# Mutating a minibinder against a Bacillota 2'-5' RNA ligase

A phenylalanine in a lysine- and proline-rich loop was the most distinctive residue of the site on the target, a 2'-5' RNA ligase from Bacillota. Around it lay further aromatic residues, several arginines and a stretch of serines and threonines. The binder was a 77-residue helical miniprotein that faced this surface mainly with its third helix. All structures and effects on binding described here were computed, so they are plausible estimates and not measurements.

Target sequence: MDFQHESYIVLDLPSPVKEKIYDIRDYHKDTLRASLPVEITVAGSSGVGVIEPGQDKEVVFNTIKNIAMNTSPILASFEEVLRFPGTDLFVFTLKNEERFRLLHEEIIKSGIKFKPNKFPYRPYCTLRSRTPISDKEVEEIMGTKLSDEFILDTISIYMVDKIPLNRLYTVKLSGK

Starting binder: MSEAEEELEDAADHILDMIESGADDEDVEEALRRFKDMIQDALYDPDYGGFSPMMLDQFIEEYWFLREMLEARKERQ

The two are predicted to dock like this:
């Protein structure tokens, strides 16, 4: 069975940090982000684009499974809220991006076909991206801190067709 | 890929080519302004201009990267 729609590959955030991100999204009234997974994209935005349709799902899933079996869980924490200049996109950045870049590189050299993307890969977790924001709201979101350490141990593939997004595959990172 | 997605991808690629080929700062600024306006129009559309939310995040990230490239080029001049 082939992919019917564009799909992307992420690390899902665990509880309780996941719920804390949803609380932040809800406080800032981003109804779109409240309906989306809390994740850090590893393939499907920068570095490489989405998984191209027309590929065999089982081949892609087995490829990701093999990568996951050889990848240890990732200890992570957020660095700061970053506002992308000239936009209303606010994200948490990661204190250490190295493990994310390594996983990204393993995925892009795996033989899965991705839509090309020349822009360099950068991991982040989105807090808000819709509608104009007031200066007061900017001050509030830019001052948000989240000091939790968390373990990323779940990789998922989401199909982008409609909201809520369809999770096509999920697997644990189980490397040593 | 939709026609709108192709238009935004083409715009981003064009601006990248402009920066790398040494186009005037003023021309790059105008192209960046138009690119940002296209993204913002989609974000304000109830149907996201037909884009997925992830595609819009991608284009916002590309806008930021292109902005950073232009500023870095200005500092070298």
């Amino acid at each position: 069975m082939d992919f019917q729609h564009e799909s992307y590959i992420v690390l899902d955030l665990p509880s309780p940090v996941k719920e804390k991100i949803y609380d932040i999204r809800d406080y800032h009234k981003d109804t779109l982000r409240a309906s989306l997974p809390v994740e850090i994209t590893v393939a499907g935005s920068s570095g490489v684009g989405v998984i191209e349709p027309g590929q065999d799902k089982e081949v892609v899933f087995n490829t990701i499974k093999n990568i996951a079996m050889n990848t240890s869980p990732i200890l992570a924490s957020f660095e700061e809220v970053l506002r992308f200049p000239g936009t209303d996109l606010f994200v948490f950045t990661l204190k250490n991006e190295e493990r994310f870049r390594l996983l990204h590189e393993e995925i892009i050299k795996s033989g899965i076909k991705f839509k090309p993307n020349k822009f360099p890969y950068r991991p982040y977790c989105t807090l808000r991206s819709r509608t104009p924001i007031s200066d007061k709201e900017v001050e509030e979101i830019m001052g948000t801190k989240l000091s939790d350490e968390f373990i990323l141990d779940t990789i998922s593939i989401y199909m982008v067709d409609k909201i809520p997004l369809n999770r096509l595959y999920t697997v644990k990172l189980s490397g040593k | 890929m939709s026609e709108a997605e192709e238009e935004l991808e083409d715009a981003a690629d064009h601006i990248l080519d402009m920066i790398e080929s040494g186009a005037d700062d003023e021309d790059v600024e105008e192209a960046l302004r138009r690119f940002k306006d296209m993204i913002q129009d989609a974000l304000y559309d109830p149907d996201y201009g037909g884009f997925s939310p992830m595609m819009l995040d991608q284009f916002i990230e590309e806008y930021w990267f292109l902005r950073e490239m232009l500023e870095a080029r200005k500092e070298r001049q």

In each round, mutations were made in the incumbent, the best design up to that point, and the variant was compared with it.

## 1. D57G

D57G, in the binder's third helix, was predicted to weaken binding. The aspartate had formed a salt bridge with target R33, whereas the glycine variant could not be placed on the target with confidence. Glycine removes the negative charge and also makes a helix more flexible, and either effect could have contributed. The incumbent was retained.

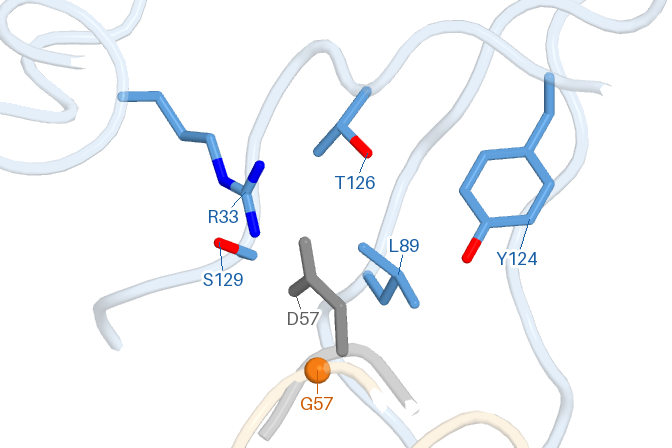
D57G near target R33, T126 and S129, with the old side chain in gray, the new one in orange and target residues in blue. Throughout, dashed lines are the polar contacts of just the one model drawn; the text follows the consensus of the predictions, so the two can differ.

## 2. E61Y

Predicted affinity increased with E61Y, one turn further along the third helix. The glutamate had hydrogen-bonded to target S46 and Y124 and rested against F84 and Y124. Tyrosine gave up those bonds, lay against target S46 and F84, and formed a hydrogen bond to the backbone of P120. This partly aromatic surface probably suited a neutral ring with a polar tip better than a carboxylate, which is costly to strip of water.

Elsewhere, binder L43 and L56 came against target R130, while binder Y48 left target L32. The variant became the incumbent.

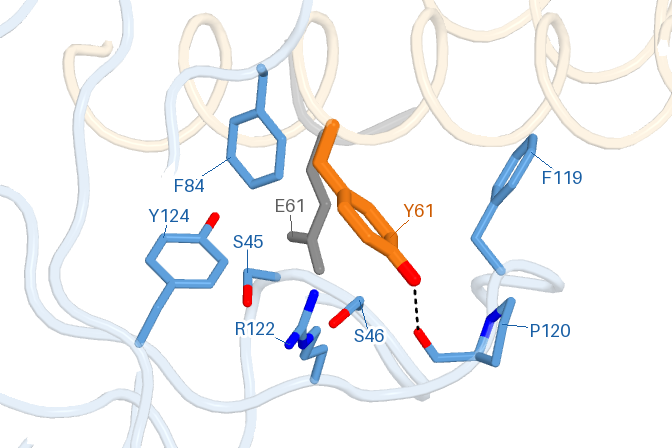
E61Y with target S46, F84, P120 and Y124.

## 3. Y48H

Y48H, in the loop between the binder's second and third helices, left predicted affinity essentially unchanged. In this incumbent the tyrosine only grazed target R130, and the histidine made no lasting contact, so there was apparently little to lose. Binder Q58 gained a hydrogen bond to the backbone of target S45, and binder Y63 met target T87, without net benefit. The mutation was not kept.

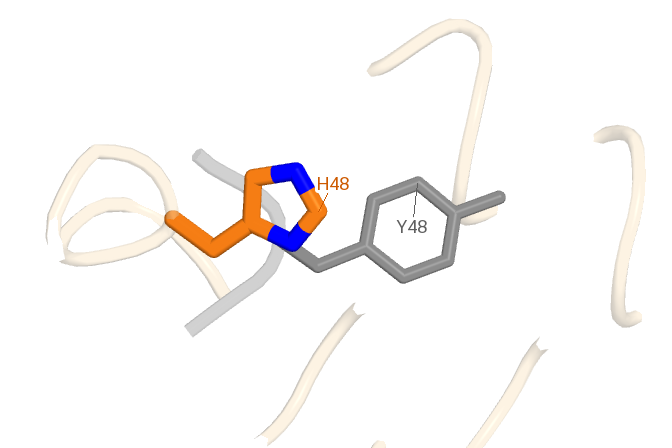
Y48H, with no target residue near enough to be drawn.

## 4. L16A and L66D

Together, L16A in the first helix and L66D in the third were predicted to weaken binding greatly. Binder L16 had lain against target K118, and binder L66 against target F119. The double mutant had no reliable bound arrangement. Alanine shortened one nonpolar side chain and aspartate replaced the other with a charge, which would plausibly leave this target loop poorly covered, although the round could not separate the two effects. Both leucines stayed.

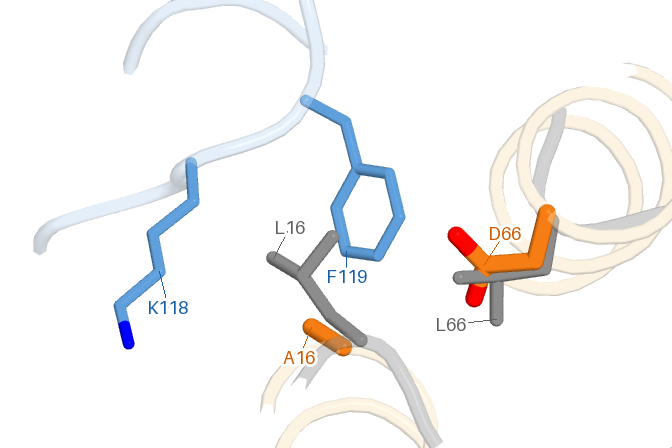
L16A and L66D, overlaid on the earlier design's pose, with target K118 and F119.

## 5. F65D

The F65D variant was a far poorer predicted binder. The binder's phenylalanine, in the third helix, had covered target F119 and P120, and with aspartate there the complex could no longer be modelled confidently. Aromatic rings pack well against both phenylalanine and proline. A short, charged side chain offers neither residue much surface and prefers to stay in water, which probably explained the loss. F65 was retained.

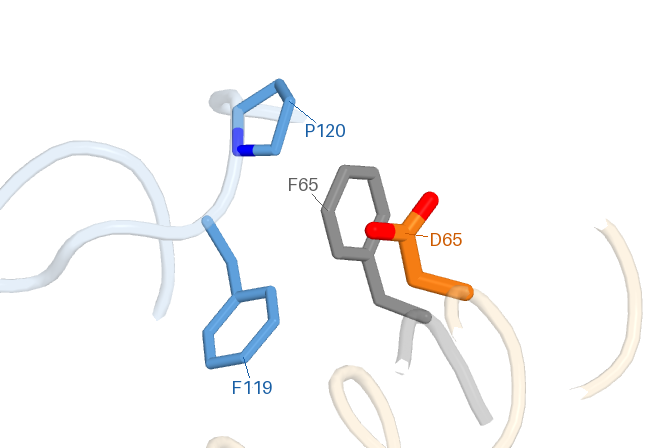
F65D with target F119 and P120.

## 6. L66Y

Predicted affinity was much lower with L66Y. The leucine's contact with target F119 gave way to a model in which the binder's position was uncertain. Tyrosine can pack against phenylalanine in principle, so the contacts alone did not explain the result. Both aspartate, in round 4, and tyrosine differ from leucine in shape and polarity, which suggested that this position needed a compact aliphatic side chain. The incumbent was unchanged.

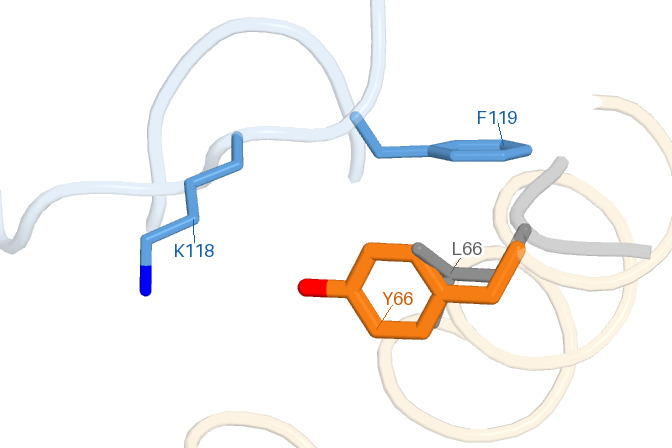
L66Y with target K118 and F119.

## 7. M54W

M54W, near the start of the third helix, made no appreciable difference to predicted affinity. Methionine had contacted target Y8 and L36. Tryptophan kept Y8, exchanged L36 for E39, V160 and L165, and hydrogen-bonded to E39 and T41. Binder S52 also bonded to target Y8, while binder E5 came close to the like-charged target E6.

The position evidently had room for a large ring, but the broader contact brought no gain, perhaps because the costs of accommodating it offset the benefit. The mutation was not adopted.

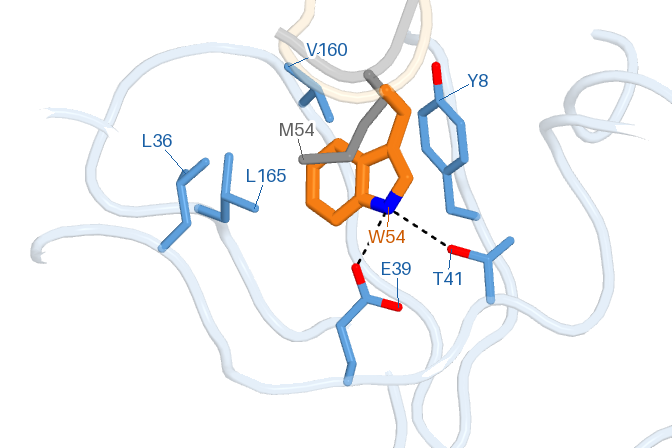
M54W with target Y8, L36, E39, T41, V160 and L165.

## 8. I60V

With I60V, in the middle of the third helix, predicted affinity stayed about the same. Valine touched target F84, T87 and L89, just as isoleucine had. Both side chains are nonpolar and β-branched, and the extra carbon of isoleucine seemed dispensable. At target G86, a contact from binder K36 was lost and a backbone hydrogen bond from binder Q40 appeared. The incumbent kept I60.

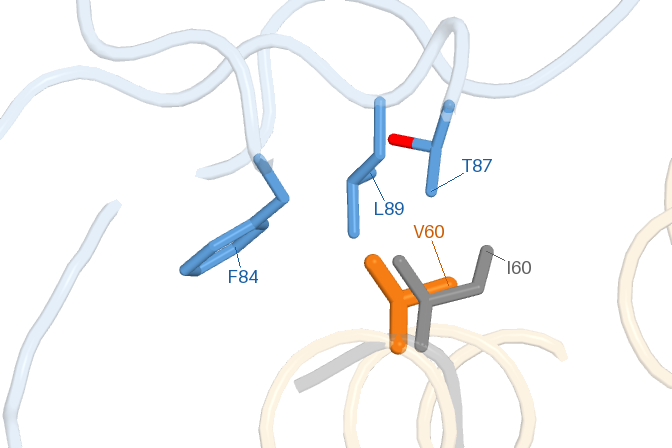
I60V with target F84, T87 and L89.

## 9. M54H

M54H was predicted to strengthen binding substantially. Like methionine, histidine lay against target Y8, but it left L36, packed against T41 and formed a hydrogen bond to the backbone of G44. Tryptophan had also supplied a ring and hydrogen bonds without any gain, so the advantage probably came from the particular fit of the smaller ring, which could reach the G44 backbone.

The interface also shifted elsewhere. Binder M1 engaged target E6 and binder Y48 returned to target L32, while binder K36 left target G86 and binder L43 and L56 stopped packing against target R130. This variant became the new incumbent.

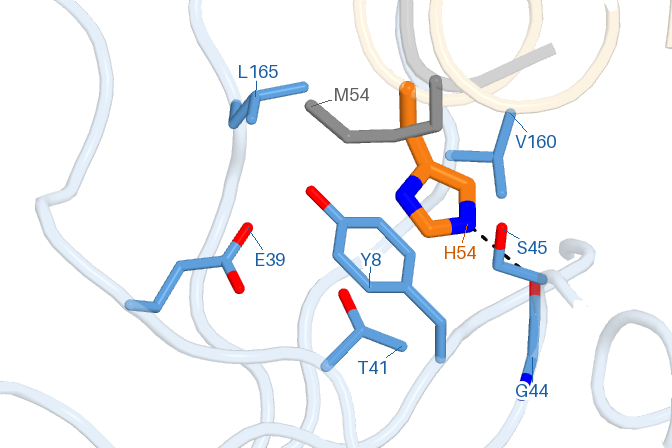
M54H with target Y8, T41, G44 and S45.

## 10. L43Q and Y44E

The pair L43Q and Y44E, at the end of the second helix, gave a better predicted binder. Binder L43 had touched target T131 and made a backbone hydrogen bond with R130. Glutamine packed against target S129 and T131, hydrogen-bonded to the S129 backbone, and paired its own backbone with that of T131. Binder Y44 had rested on target T131 and P132; glutamate kept T131, lost P132 and made a backbone hydrogen bond with R130. Binder D57 also settled against target L89 and T126.

Polar side chains plausibly suited this polar loop, and the glutamate may have complemented the charge of R130, although no salt bridge was seen. Neither mutation was tested alone, so the gain belonged to the pair. Both were carried forward.

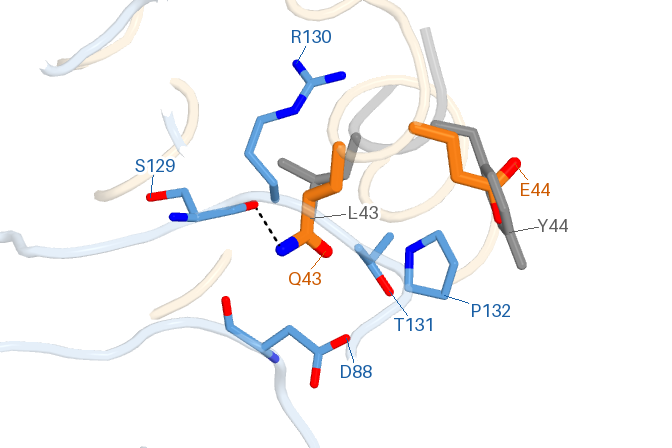
L43Q and Y44E with target S129, R130, T131 and P132.

## 11. Q43K

Q43K was expected to reduce affinity. Lysine formed a salt bridge with target D88 and lay against R130, but gave up the glutamine's packing and hydrogen bonds with S129 and T131. Binder P53 reached target K162, while binder E44 lost target T131, and the hydrogen bonds from binder D45 to target R130 and from binder Y48 to target D30 disappeared. An exposed salt bridge was apparently poor compensation for this network, and a positive charge beside R130 may have added to the cost. Q43 stayed.

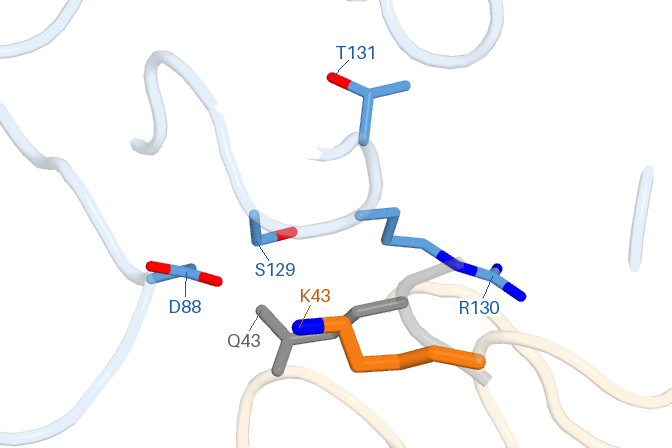
Q43K with target D88, S129, R130 and T131.

## 12. Y48H

Y48H, now made in the incumbent from round 10, decreased predicted affinity. By this stage the tyrosine hydrogen-bonded to target D30 and R33 as well as packing against L32 and R130. Histidine preserved the packing and bonded to R130, but did not reach D30 or R33. Binder Q43 lost its packing on target S129, and new links from Q43 to target R130 and from binder D47 to target K162 did not make up the difference.

The same mutation had been neutral in round 3, when Y48 was hardly engaged, so the longer ring with its hydroxyl seemed to matter only once it had partners. Y48 was retained.

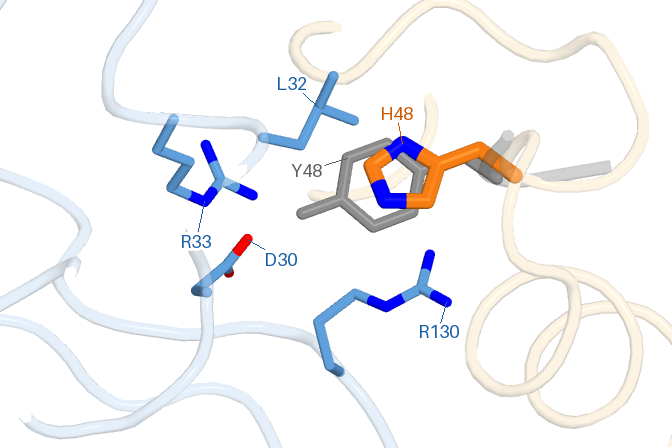
Y48H with target D30, L32, R33 and R130.

## 13. E9A and D57S

Combining E9A in the first helix with D57S in the third lowered predicted affinity. Alanine abolished the salt bridge between binder E9 and target K115. Binder D57 had paired with target R33, hydrogen-bonded to T126 and S129, and packed against L89 and T126; serine managed only a hydrogen bond to R33. New contacts from binder K36, Y48 and P53 to target G86, S129 and K162, respectively, did not compensate.

Given round 1, loss of the aspartate was the likelier cause, although E9A could have contributed. Neither mutation was kept.

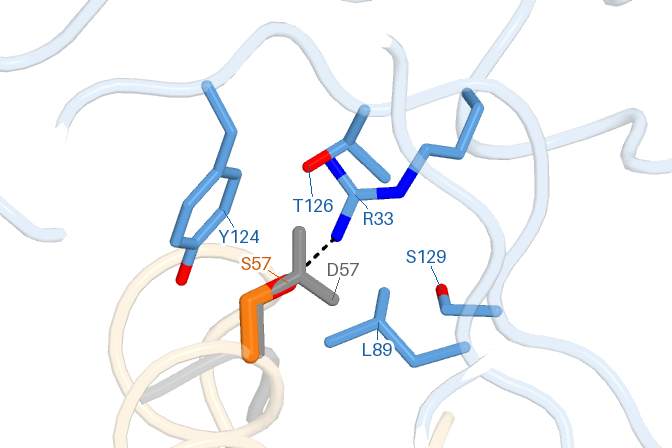
D57S with target R33, L89, T126 and S129.

## 14. E9S and D17T

E9S and D17T, both in the first helix, together had a negligible effect on predicted affinity. Serine replaced the salt bridge to target K115 with a hydrogen bond. Binder D17 had only brushed target K118, and threonine found no steady partner. Unless the two effects cancelled, these peripheral charges contributed little, which was consistent with D57S having caused the previous loss. The incumbent remained in place.

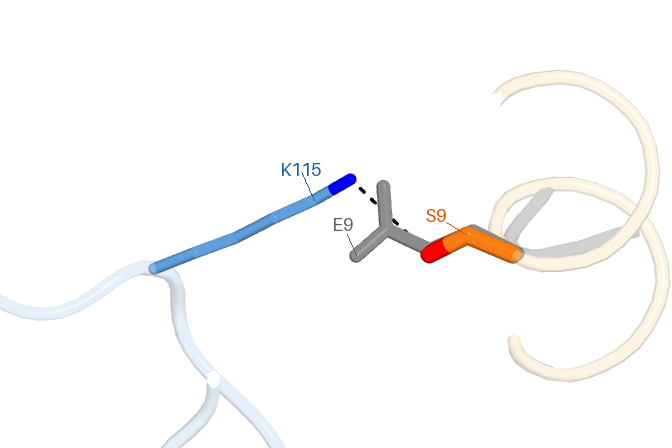
E9S with target K115.

## 15. L16Q

The first-helix mutation L16Q yielded a comparable predicted binder. Glutamine kept the leucine's contact with target K118 and also touched F119. Binder E20 gained a salt bridge with K118, and binder Q43 a backbone hydrogen bond with target R130. The position thus tolerated a polar side chain of similar size. This pointed toward L66D as the main problem in round 4, though the shorter alanine was never tested alone. L16Q was not adopted.

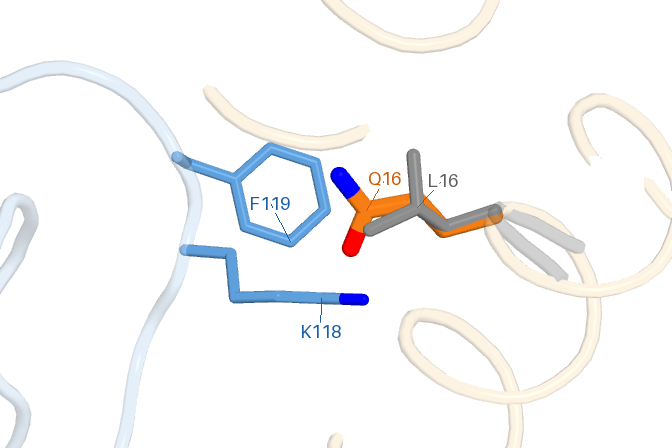
L16Q with target K118 and F119.

## 16. D13S

Predicted affinity was neither clearly higher nor lower with D13S, also in the first helix. The aspartate had made only marginal contact with target F119, and serine made none that persisted. An exchange of small polar residues at the rim presumably altered little, and the incumbent stood.

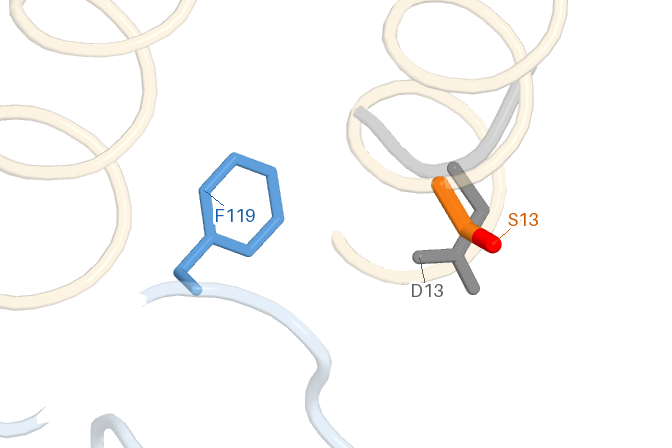
D13S with target F119.

## The final design and the target's preferences

The best design was the incumbent from round 10, carrying L43Q, Y44E, M54H and E61Y. It was a far better predicted binder than the starting design, and its interface was modelled with confidence.

Final binder: MSEAEEELEDAADHILDMIESGADDEDVEEALRRFKDMIQDAQEDPDYGGFSPHMLDQFIYEYWFLREMLEARKERQ

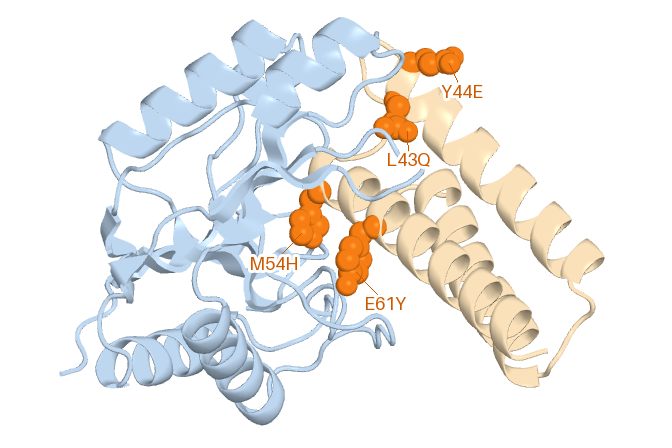
The final complex, with the target in pale blue, the binder in pale orange and the side chains that differ from the start as orange spheres.

The predictions favored an interface carried by the binder's third helix. At one end, it called for nonpolar cover of target F119 and P120, supplied by binder F65 and L66. At the other, they favored histidine at position 54, against target Y8 and T41 and bonded to the G44 backbone. Between these, position 57 was best as an aspartate facing target R33, T126 and S129, position 60 accepted isoleucine or valine, and position 61 preferred tyrosine to glutamate beside target F84.

Outside that helix, the predictions favored the Q43 and E44 pair along target S129 to T131, and tyrosine at position 48 once it could reach target D30 and R33. Binder positions 9, 13, 16 and 17 tolerated the polar replacements tried. The changes they argued against were aspartate in the nonpolar patch over target F119, tyrosine at position 66, loss of the carboxylate at position 57, and lysine at position 43, where a new salt bridge came at the expense of hydrogen bonds to the target's backbone.